The target is the putative translation initiation inhibitor UK114/IBM1 from Ixodidae.

Target sequence: MTRTMGSLLIRLALLSVFCTRLDVGAEHCEVQREVVTSPDVAEVTGPLSNAIRVGCTMYISGQIGLIPETNTLISGGIMNETRQALTNLGNVLKAGRMSFKNVAVVTVYLADINDTDAFNSVYKEVFSSKYPARVVVEVSGLHYNARVELQTIAVDSRT

Starting nanobody, numbered sequentially along the chain: QVQLQESGGGLVQAGGSLRLSCAASGSGTRIFDVDWDRQAPGKQRELVATINAVDYTEYADSVKGRFTISRDNAKNTVYLQMNSLKPEDTAVYYCNADVKRSDGRILDYWGQGTQVTVSS

In silico complex, binder last:
Amino acid sequence: MTRTMGSLLIRLALLSVFCTRLDVGAEHCEVQREVVTSPDVAEVTGPLSNAIRVGCTMYISGQIGLIPETNTLISGGIMNETRQALTNLGNVLKAGRMSFKNVAVVTVYLADINDTDAFNSVYKEVFSSKYPARVVVEVSGLHYNARVELQTIAVDSRT
Amino acid sequence: QVQLQESGGGLVQAGGSLRLSCAASGSGTRIFDVDWDRQAPGKQRELVATINAVDYTEYADSVKGRFTISRDNAKNTVYLQMNSLKPEDTAVYYCNADVKRSDGRILDYWGQGTQVTVSS
């Protein structure tokens, strides 16, 4: 390894960081559709994707408390289902190179609106300071007879 | 003005350790949710670790068990402890943080990046 090679690598890394930093406030993300998948999320068995990324925005299919390894609903009611659904959401976010801090919108579907307080107690473990925009609604039924489903939109701050 | 300052990068032998720091500058600021990303030459950016204001953490599978993210609110700083480093960990590491400013707004900031090089 030569002195010249090491110096060039350091200079290129600094230039890359500087250019990336200057471009962070730039006008665009690339407008490209990407199917987002993760080995940690239950395999899709219907006509849908777990998530679609378009530019900086990721549109994430509803997440319920399915255990990815068995594709079965976790037992233990609303609190366990919420925790598993949030875990599943976290795995989709990670697959899209995002985290919970990137979530902008959450739509919460509950089988029973009276579960809202229990749902919130678990939800607050994951969303702690800059809460996403949110709606909570009761529905007549959810797939797998789930008690909760989360539909989310996340926005990447990195350009 | 608020800036994120990353430090602790450098050259280390395989099996060694480094601790990266991400500190928010500015009187009255408070660092909240932090992601550590990394990018190796010719590769896509990778989310390495995340921590939120109530210490919920997640890690990339490639670093679980070796890396630990933590916060010290008194120092307004988030750390990434990197143990058992491998040549595959060689990358520029970036801190991305939500920072509450003295005016009460919470805004998203990026650090400049710090180089980590793991030699075999």
């Amino acid at each position: 390894m030569t002195r010249t090679m090491g110096s060039l690598l350091i200079r290129l890394a600094l230039l890359s960081v500087f250019c990336t930093r200057l471009d962070v406030g730039a006008e665009h993300c690339e407008v490209q559709r990407e199917v987002v998948t993760s080995p940690d999320v239950a395999e899709v068995t219907g006509p849908l994707s777990n998530a679609i990324r378009v530019g900086c925005t990721m549109y994430i299919s509803g997440q319920i408390g399915l255990i990815p390894e068995t594709n079965t609903l976790i037992s233990g009611g609303i609190m366990n289902e919420t925790r598993q659904a949030l875990t599943n959401l976290g795995n989709v976010l990670k697959a899209g190179r995002m985290s919970f801090k990137n979530v902008a919108v959450v739509t919460v579907y509950l089988a029973d609106i009276n579960d809202t307080d229990a749902f919130n107690s678990v939800y607050k473990e994951v969303f702690s300071s800059k809460y996403p925009a949110r709606v909570v609604v009761e529905v007549s039924g959810l797939h797998y007879n789930a008690r909760v489903e989360l539909q989310t939109i996340a926005v990447d701050s990195r350009t | 003005q608020v800036q994120l300052q990353e430090s602790g990068g450098g050259l280390v032998q395989a099996g060694g350790s480094l601790r990266l720091s991400c500190a928010a500058s500015g009187s009255g600021t408070r660092i909240f949710d932090v992601d550590w990303d990394r990018q190796a030459p010719g590769k896509q950016r990778e989310l390495v670790a995340t921590i939120n204001a109530v210490d919920y953490t997640e890690y990339a599978d490639s670093v679980k068990g070796r890396f630990t993210i933590s916060r010290d609110n008194a120092k307004n700083t988030v750390y990434l402890q990197m143990n058992s480093l491998k040549p595959e960990d060689t990358a520029v590491y970036y801190c991305n943080a939500d920072v509450k400013r003295s005016d009460g707004r919470i805004l998203d900031y990026w650090g400049q990046g710090t180089q980590v090089t793991v030699s075999s």

Every structure and binding outcome here comes from prediction, and nothing has been measured.

## Position 108

What happens when the binder's CDR3 takes the swap D108E?

The predicted effect is neutral, so the starting sequence remains the working design. Like D108, E108 forms a salt bridge with the target's K101 and a hydrogen bond to its S157. Either acid apparently reaches these partners, and new contacts from the binder's D35 and D37 to the target's R158 bring no net gain.

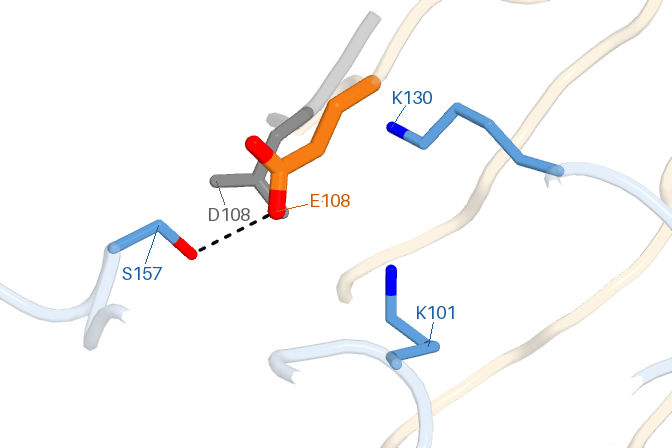
D108E is shown with the old side chain in gray, the new one in orange and the target's K101, K130 and S157 in blue. Each close-up shows one of several predicted models, with close polar atoms joined by dashes; only those that persist from model to model count as bonds in the text.

## Positions 32 and 54

How does F32Q/V54K, spanning CDR1 and CDR2, compare?

This mutant ranks better and becomes the working design. Before and after, binder residue 32 rests against the target's S129 and residue 54 against its S128. Polar side chains may suit this serine-bearing loop better than hydrophobic ones, but the unchanged contacts do not explain the gain, and neither swap can be credited alone.

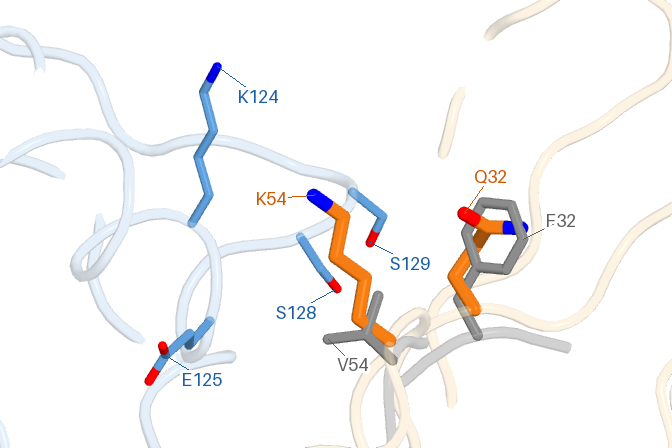
F32Q/V54K is shown with the target's K124, E125, S128 and S129.

## Positions 32 and 35

What does Q32G/D35L do in CDR1?

It is predicted to destabilize the complex greatly and is dropped. G32, with no side chain, hardly reaches the target's S129. L35 lies against the target's K101 but cannot make the hydrogen bond that D35 makes to S99. The backbone hydrogen bond from the binder's Y59 to the target's K94 also disappears. Either swap could be responsible, or both.

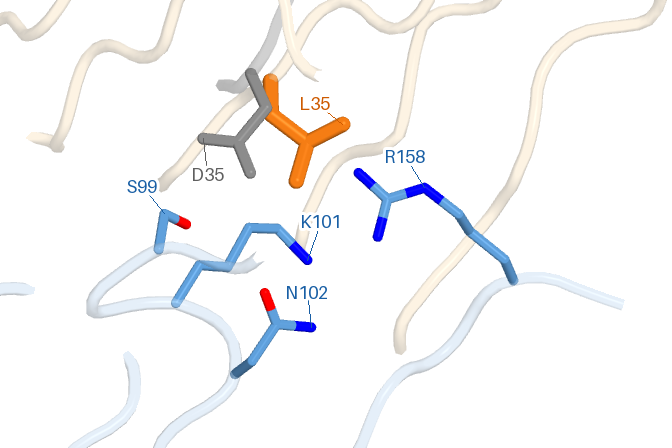
D35L is shown with the target's S99, K101, N102 and R158.

## Position 56

Does Y56F, which removes a hydroxyl from CDR2, make a difference?

The mutant ranks about level with the working design, which keeps Y56. Both rings pack against F100 and V126, hydrophobic residues in the target's helices. This suggests that the ring supplies the useful contact and the hydroxyl adds little.

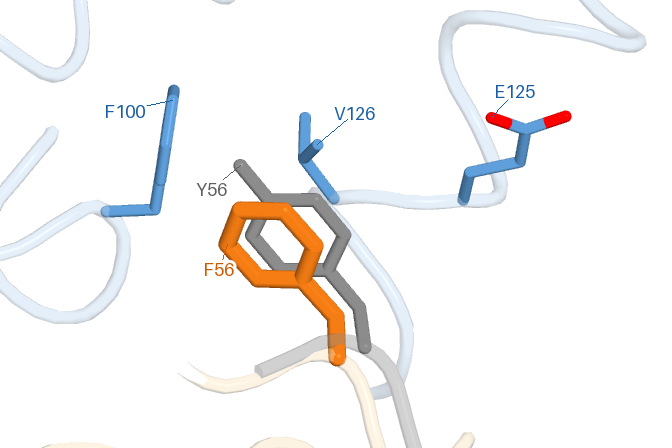
Y56F is shown with the target's F100, E125 and V126.

## Position 58

What is the effect of E58M, also in CDR2?

The swap is predicted to stabilize the complex and joins the working design. E58 only grazes the target's K94, whereas M58 settles against its G90 and F100. A flexible, nonpolar side chain plausibly covers this surface better than a carboxylate, which prefers to stay hydrated. Elsewhere, the binder's R45 gains a salt bridge with the target's D156, and its K64 no longer lies near the like-charged K94.

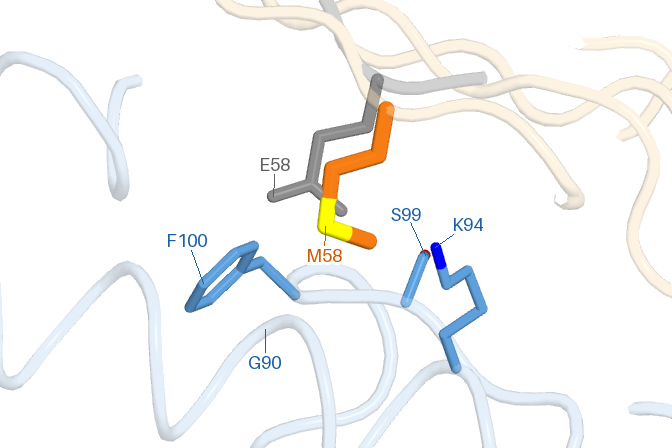
E58M is shown with the target's G90, K94, S99 and F100.

## Positions 33 and 52

How does the binder fare with D33S/N52R?

It ranks far worse, and neither swap is kept. In the working design, D33 in CDR1 lies against the target's K101 and hydrogen bonds to S128 and S129. N52 in CDR2 hydrogen bonds to the backbone of the target's E125 and V126 and touches S128. The mutant cannot be placed on the target reliably, so its contacts are unknown. Disturbing both sets of hydrogen bonds is a plausible cause, though the two swaps cannot be separated.

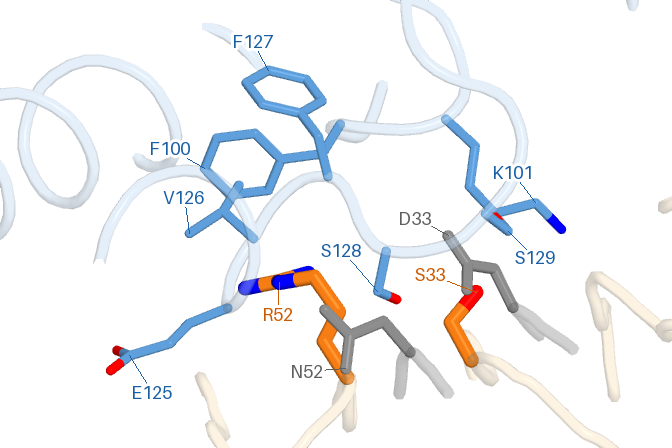
D33S/N52R is shown with the target's F100, K101 and E125 through S129.

## Positions 34 and 52

What follows from V34D/N52P?

The predicted effect is strongly negative, so the working design stands. V34 in CDR1 only brushes the target's K101, and D34 finds no consistent partner. P52 packs against the target's F100 and V126 and makes a backbone hydrogen bond to S128, but lacks the amide that holds the E125 and V126 backbone. Position 34 also usually points into a nanobody's core, where a charge could disturb the fold, so both swaps are suspects.

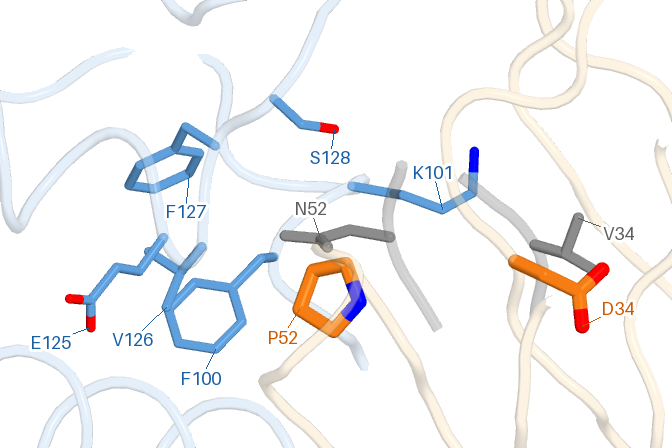
V34D/N52P is shown with the target's F100, K101 and E125 through S128.

## Position 98

What does D98A do in CDR3?

This mutant underperforms in silico and is set aside. D98 forms salt bridges with the target's K101 and K130, while A98 scarcely reaches K101. The binder's D108 picks up a salt bridge with K130, evidently without making up the loss. An acid between these lysines appears valuable.

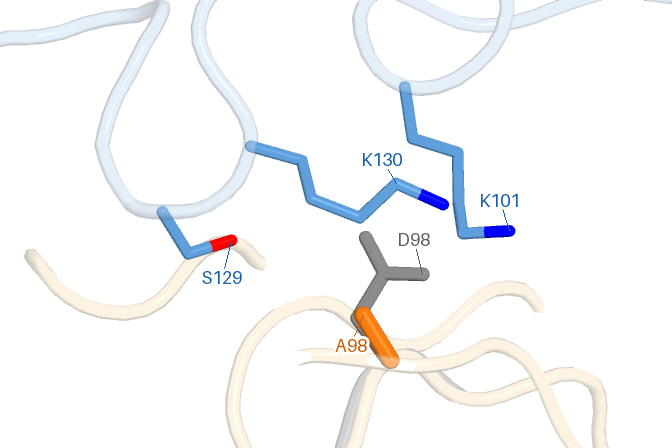
D98A is shown with the target's K101, S129 and K130.

## Position 53

How does A53Q in CDR2 compare with the working design?

It is predicted to be neutral and is not adopted. Q53 keeps the hydrogen bond from the binder's backbone to the target's S128 and adds one to that serine's backbone. However, the binder's K54 loses contact with S128, and its I106 with S129. The gain and losses may cancel.

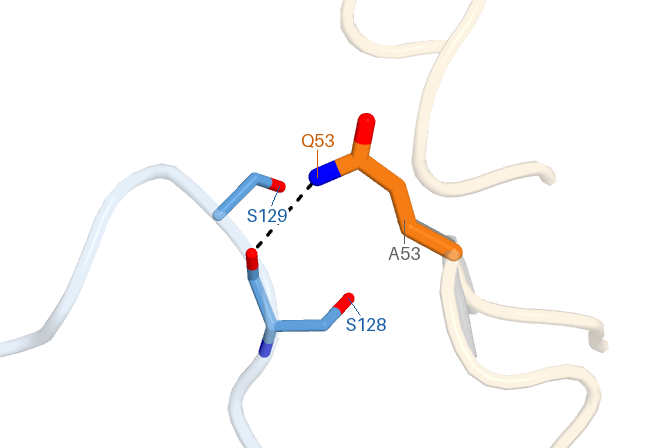
A53Q is shown with the target's S128 and S129.

## Position 54

What happens with K54Y, next door in CDR2?

The mutant ranks worse, so K54 stays. Both side chains rest against the target's S128, and the contacts do not account for the difference. A flexible, charged residue may suit this polar spot better than a bulky ring, which would also fit the earlier result with F32Q/V54K.

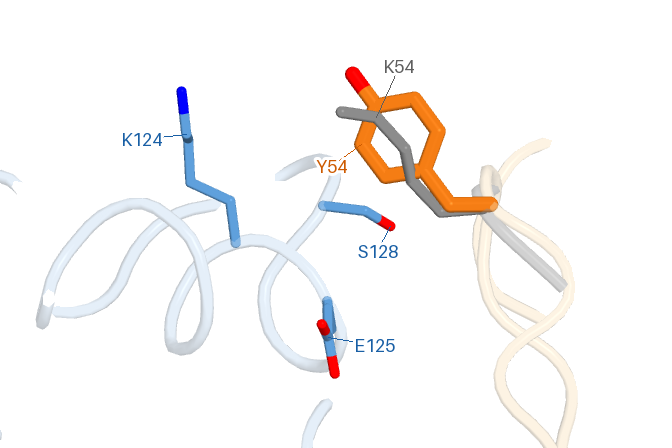
K54Y is shown with the target's K124, E125 and S128.

## Positions 34 and 98

What is the result of V34P/D98E?

The pair is predicted to be highly deleterious and is discarded. P34, like V34, makes only slight contact with the target's K101. E98 lies along K101 and K130 and hydrogen bonds to S129, but loses the salt bridges of D98. The binder's D35 and D108 gain salt bridges with K101 and K130 respectively, while D35 loses its hydrogen bond to the target's S99. The longer acid may be poorly positioned, or proline may distort the binder's strand; this mutant cannot distinguish the two.

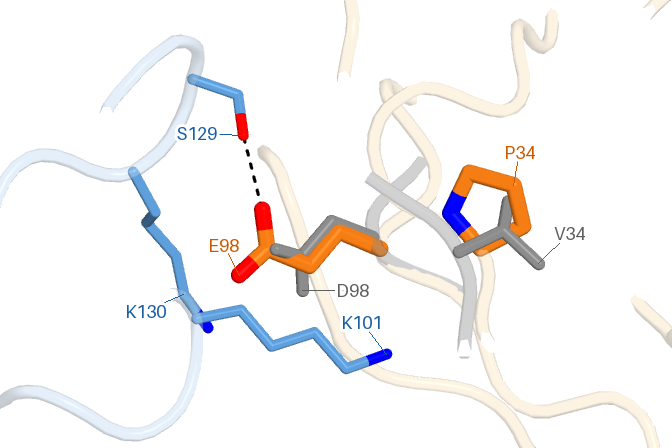
V34P/D98E is shown with the target's K101, S129 and K130.

## Position 98 again

How does D98S, a small polar replacement, perform?

Its predicted effect is negative, and D98 is retained. S98 is almost out of reach of the target's K101 and forms no salt bridge with it or K130. As with alanine, the binder's D108 pairs with K130 instead. Together, these mutants suggest that the site needs a well-placed negative charge, for which a hydroxyl is no substitute.

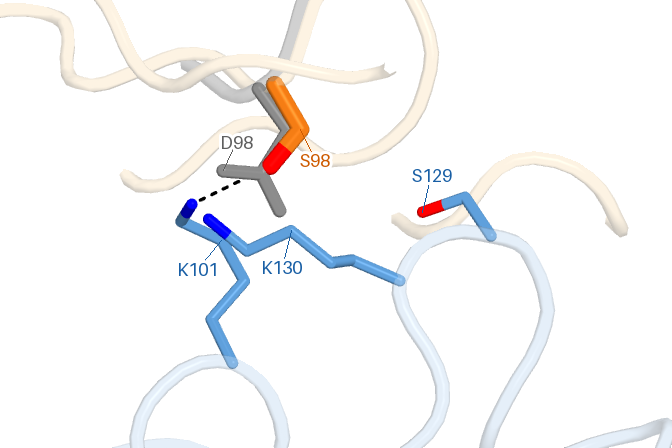
D98S is shown with the target's K101, S129 and K130.

## Position 33

What does D33Y do in CDR1?

It underperforms the working design in silico and is not carried forward. Y33 packs against the target's F100 and K101 and hydrogen bonds to their backbone, but gives up the hydrogen bonds of D33 to S128 and S129. The new contacts seem to be worth less than a small acid that engages the serine loop and sits near a lysine.

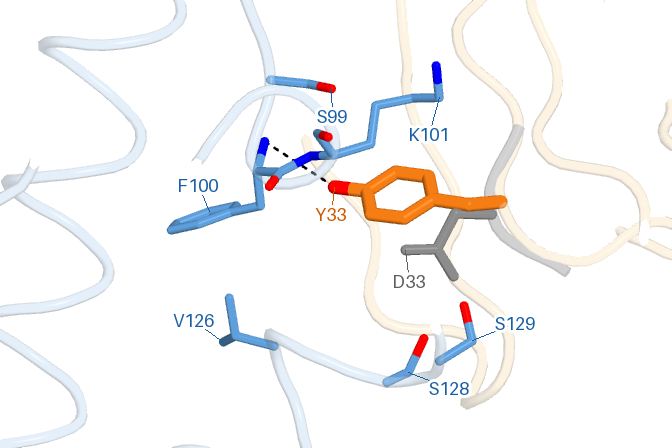
D33Y is shown with the target's S99, F100, K101, V126, S128 and S129.

## Position 52

How does N52Y fare as a single swap?

It is predicted to destabilize the complex severely, so N52 stays. Y52 lies against the target's F100, K101 and V126 and hydrogen bonds to the F100 backbone, but the bonds to the E125 and V126 backbone are gone. The binder's T50 also loses contact with the target's S99, and A53 and K54 let go of S128. A compact amide probably holds CDR2 in register, which fits the large drops in both earlier mutants that replaced N52.

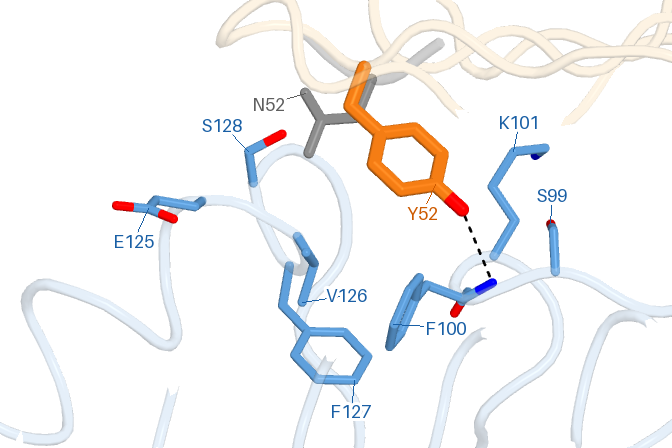
N52Y is shown with the target's S99 through K101 and E125 through S128.

## Position 53 again

What is the effect of A53T?

The swap is predicted to be beneficial and enters the working design. T53 keeps the backbone hydrogen bond to the target's S128 and adds another through its hydroxyl, although the binder's D33 loses its own bond to that serine. Glutamine also added a bond here without improving the ranking, but it cost neighboring packing contacts. The shorter threonine preserves those, which may explain the difference.

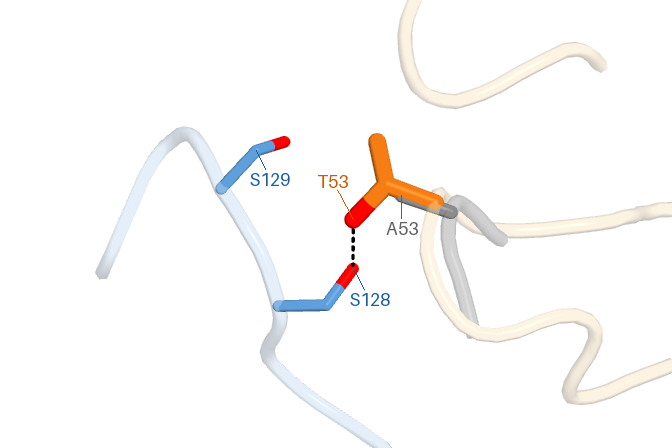
A53T is shown with the target's S128 and S129.

## Position 35

What happens when CDR1 takes D35Y?

The mutant ranks far worse and is rejected. D35 hydrogen bonds to the target's S99, touches K101 and forms a salt bridge with R158, whereas Y35 keeps only the K101 contact. The binder's T50 also pulls away from S99, and its Q44 from the target's R97. This polar, positively charged pocket appears to favor a small acid, consistent with the earlier drop for Q32G/D35L.

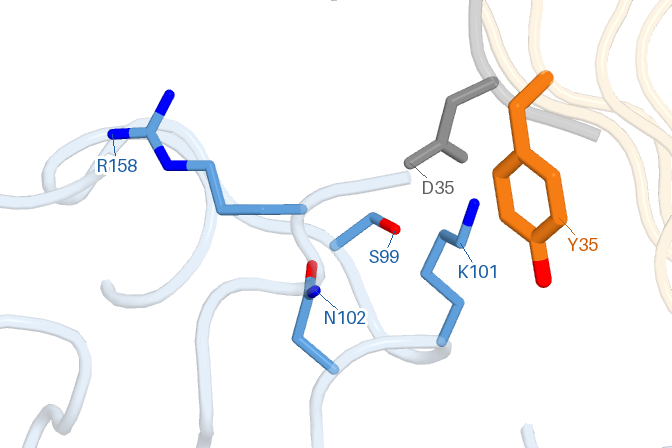
D35Y is shown with the target's S99, K101, N102 and R158.

## Position 56 again

How does Y56F behave now that M58 and T53 are in place?

The predicted effect is again neutral, and Y56 remains. F56 covers the target's F100 and V126 just as tyrosine does, and a new hydrogen bond from the binder's N96 to the target's S157 brings no clear advantage. The hydroxyl looks dispensable in both backgrounds.

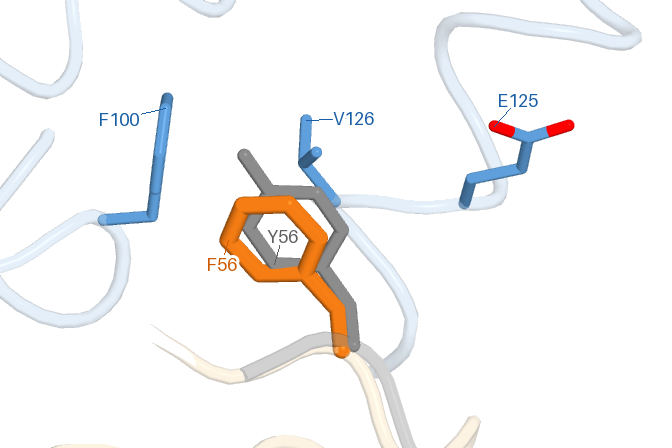
Y56F is shown with the target's F100, E125 and V126.

## What the target wants

The best design overall carries F32Q/A53T/V54K/E58M. It ranks far better than the starting nanobody, and its interface is predicted with confidence.

Final sequence: QVQLQESGGGLVQAGGSLRLSCAASGSGTRIQDVDWDRQAPGKQRELVATINTKDYTMYADSVKGRFTISRDNAKNTVYLQMNSLKPEDTAVYYCNADVKRSDGRILDYWGQGTQVTVSS

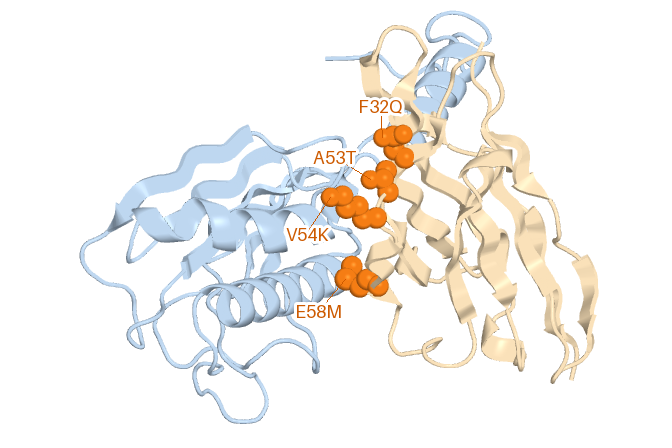
The whole final complex is shown with the target in pale blue, the binder in pale orange and the side chains that differ from the start as orange spheres.

Facing the target's basic K101, K130 and R158, the predictions favor aspartate at binder positions 33, 35 and 98. Position 108 accepts either aspartate or glutamate.

Along the target's stretch from E125 to S129, they favor compact hydrogen-bonding side chains: N52 for the exposed backbone and T53 for S128. Q32 and K54 also suit this edge, although their benefit appears as a pair.

On the hydrophobic patch around the target's F100, they favor nonpolar contact, with methionine at binder position 58 and either tyrosine or phenylalanine at 56.

The predictions argue against removing the charge at binder position 98, and against tyrosine at 33, 35, 52 or 54, even where the ring makes new contacts. V34 is safest left alone, though its replacements appear only alongside other swaps. Overall, the favored binder adds hydrophobic packing near the target's F100 while keeping the surrounding salt bridges and backbone hydrogen bonds intact.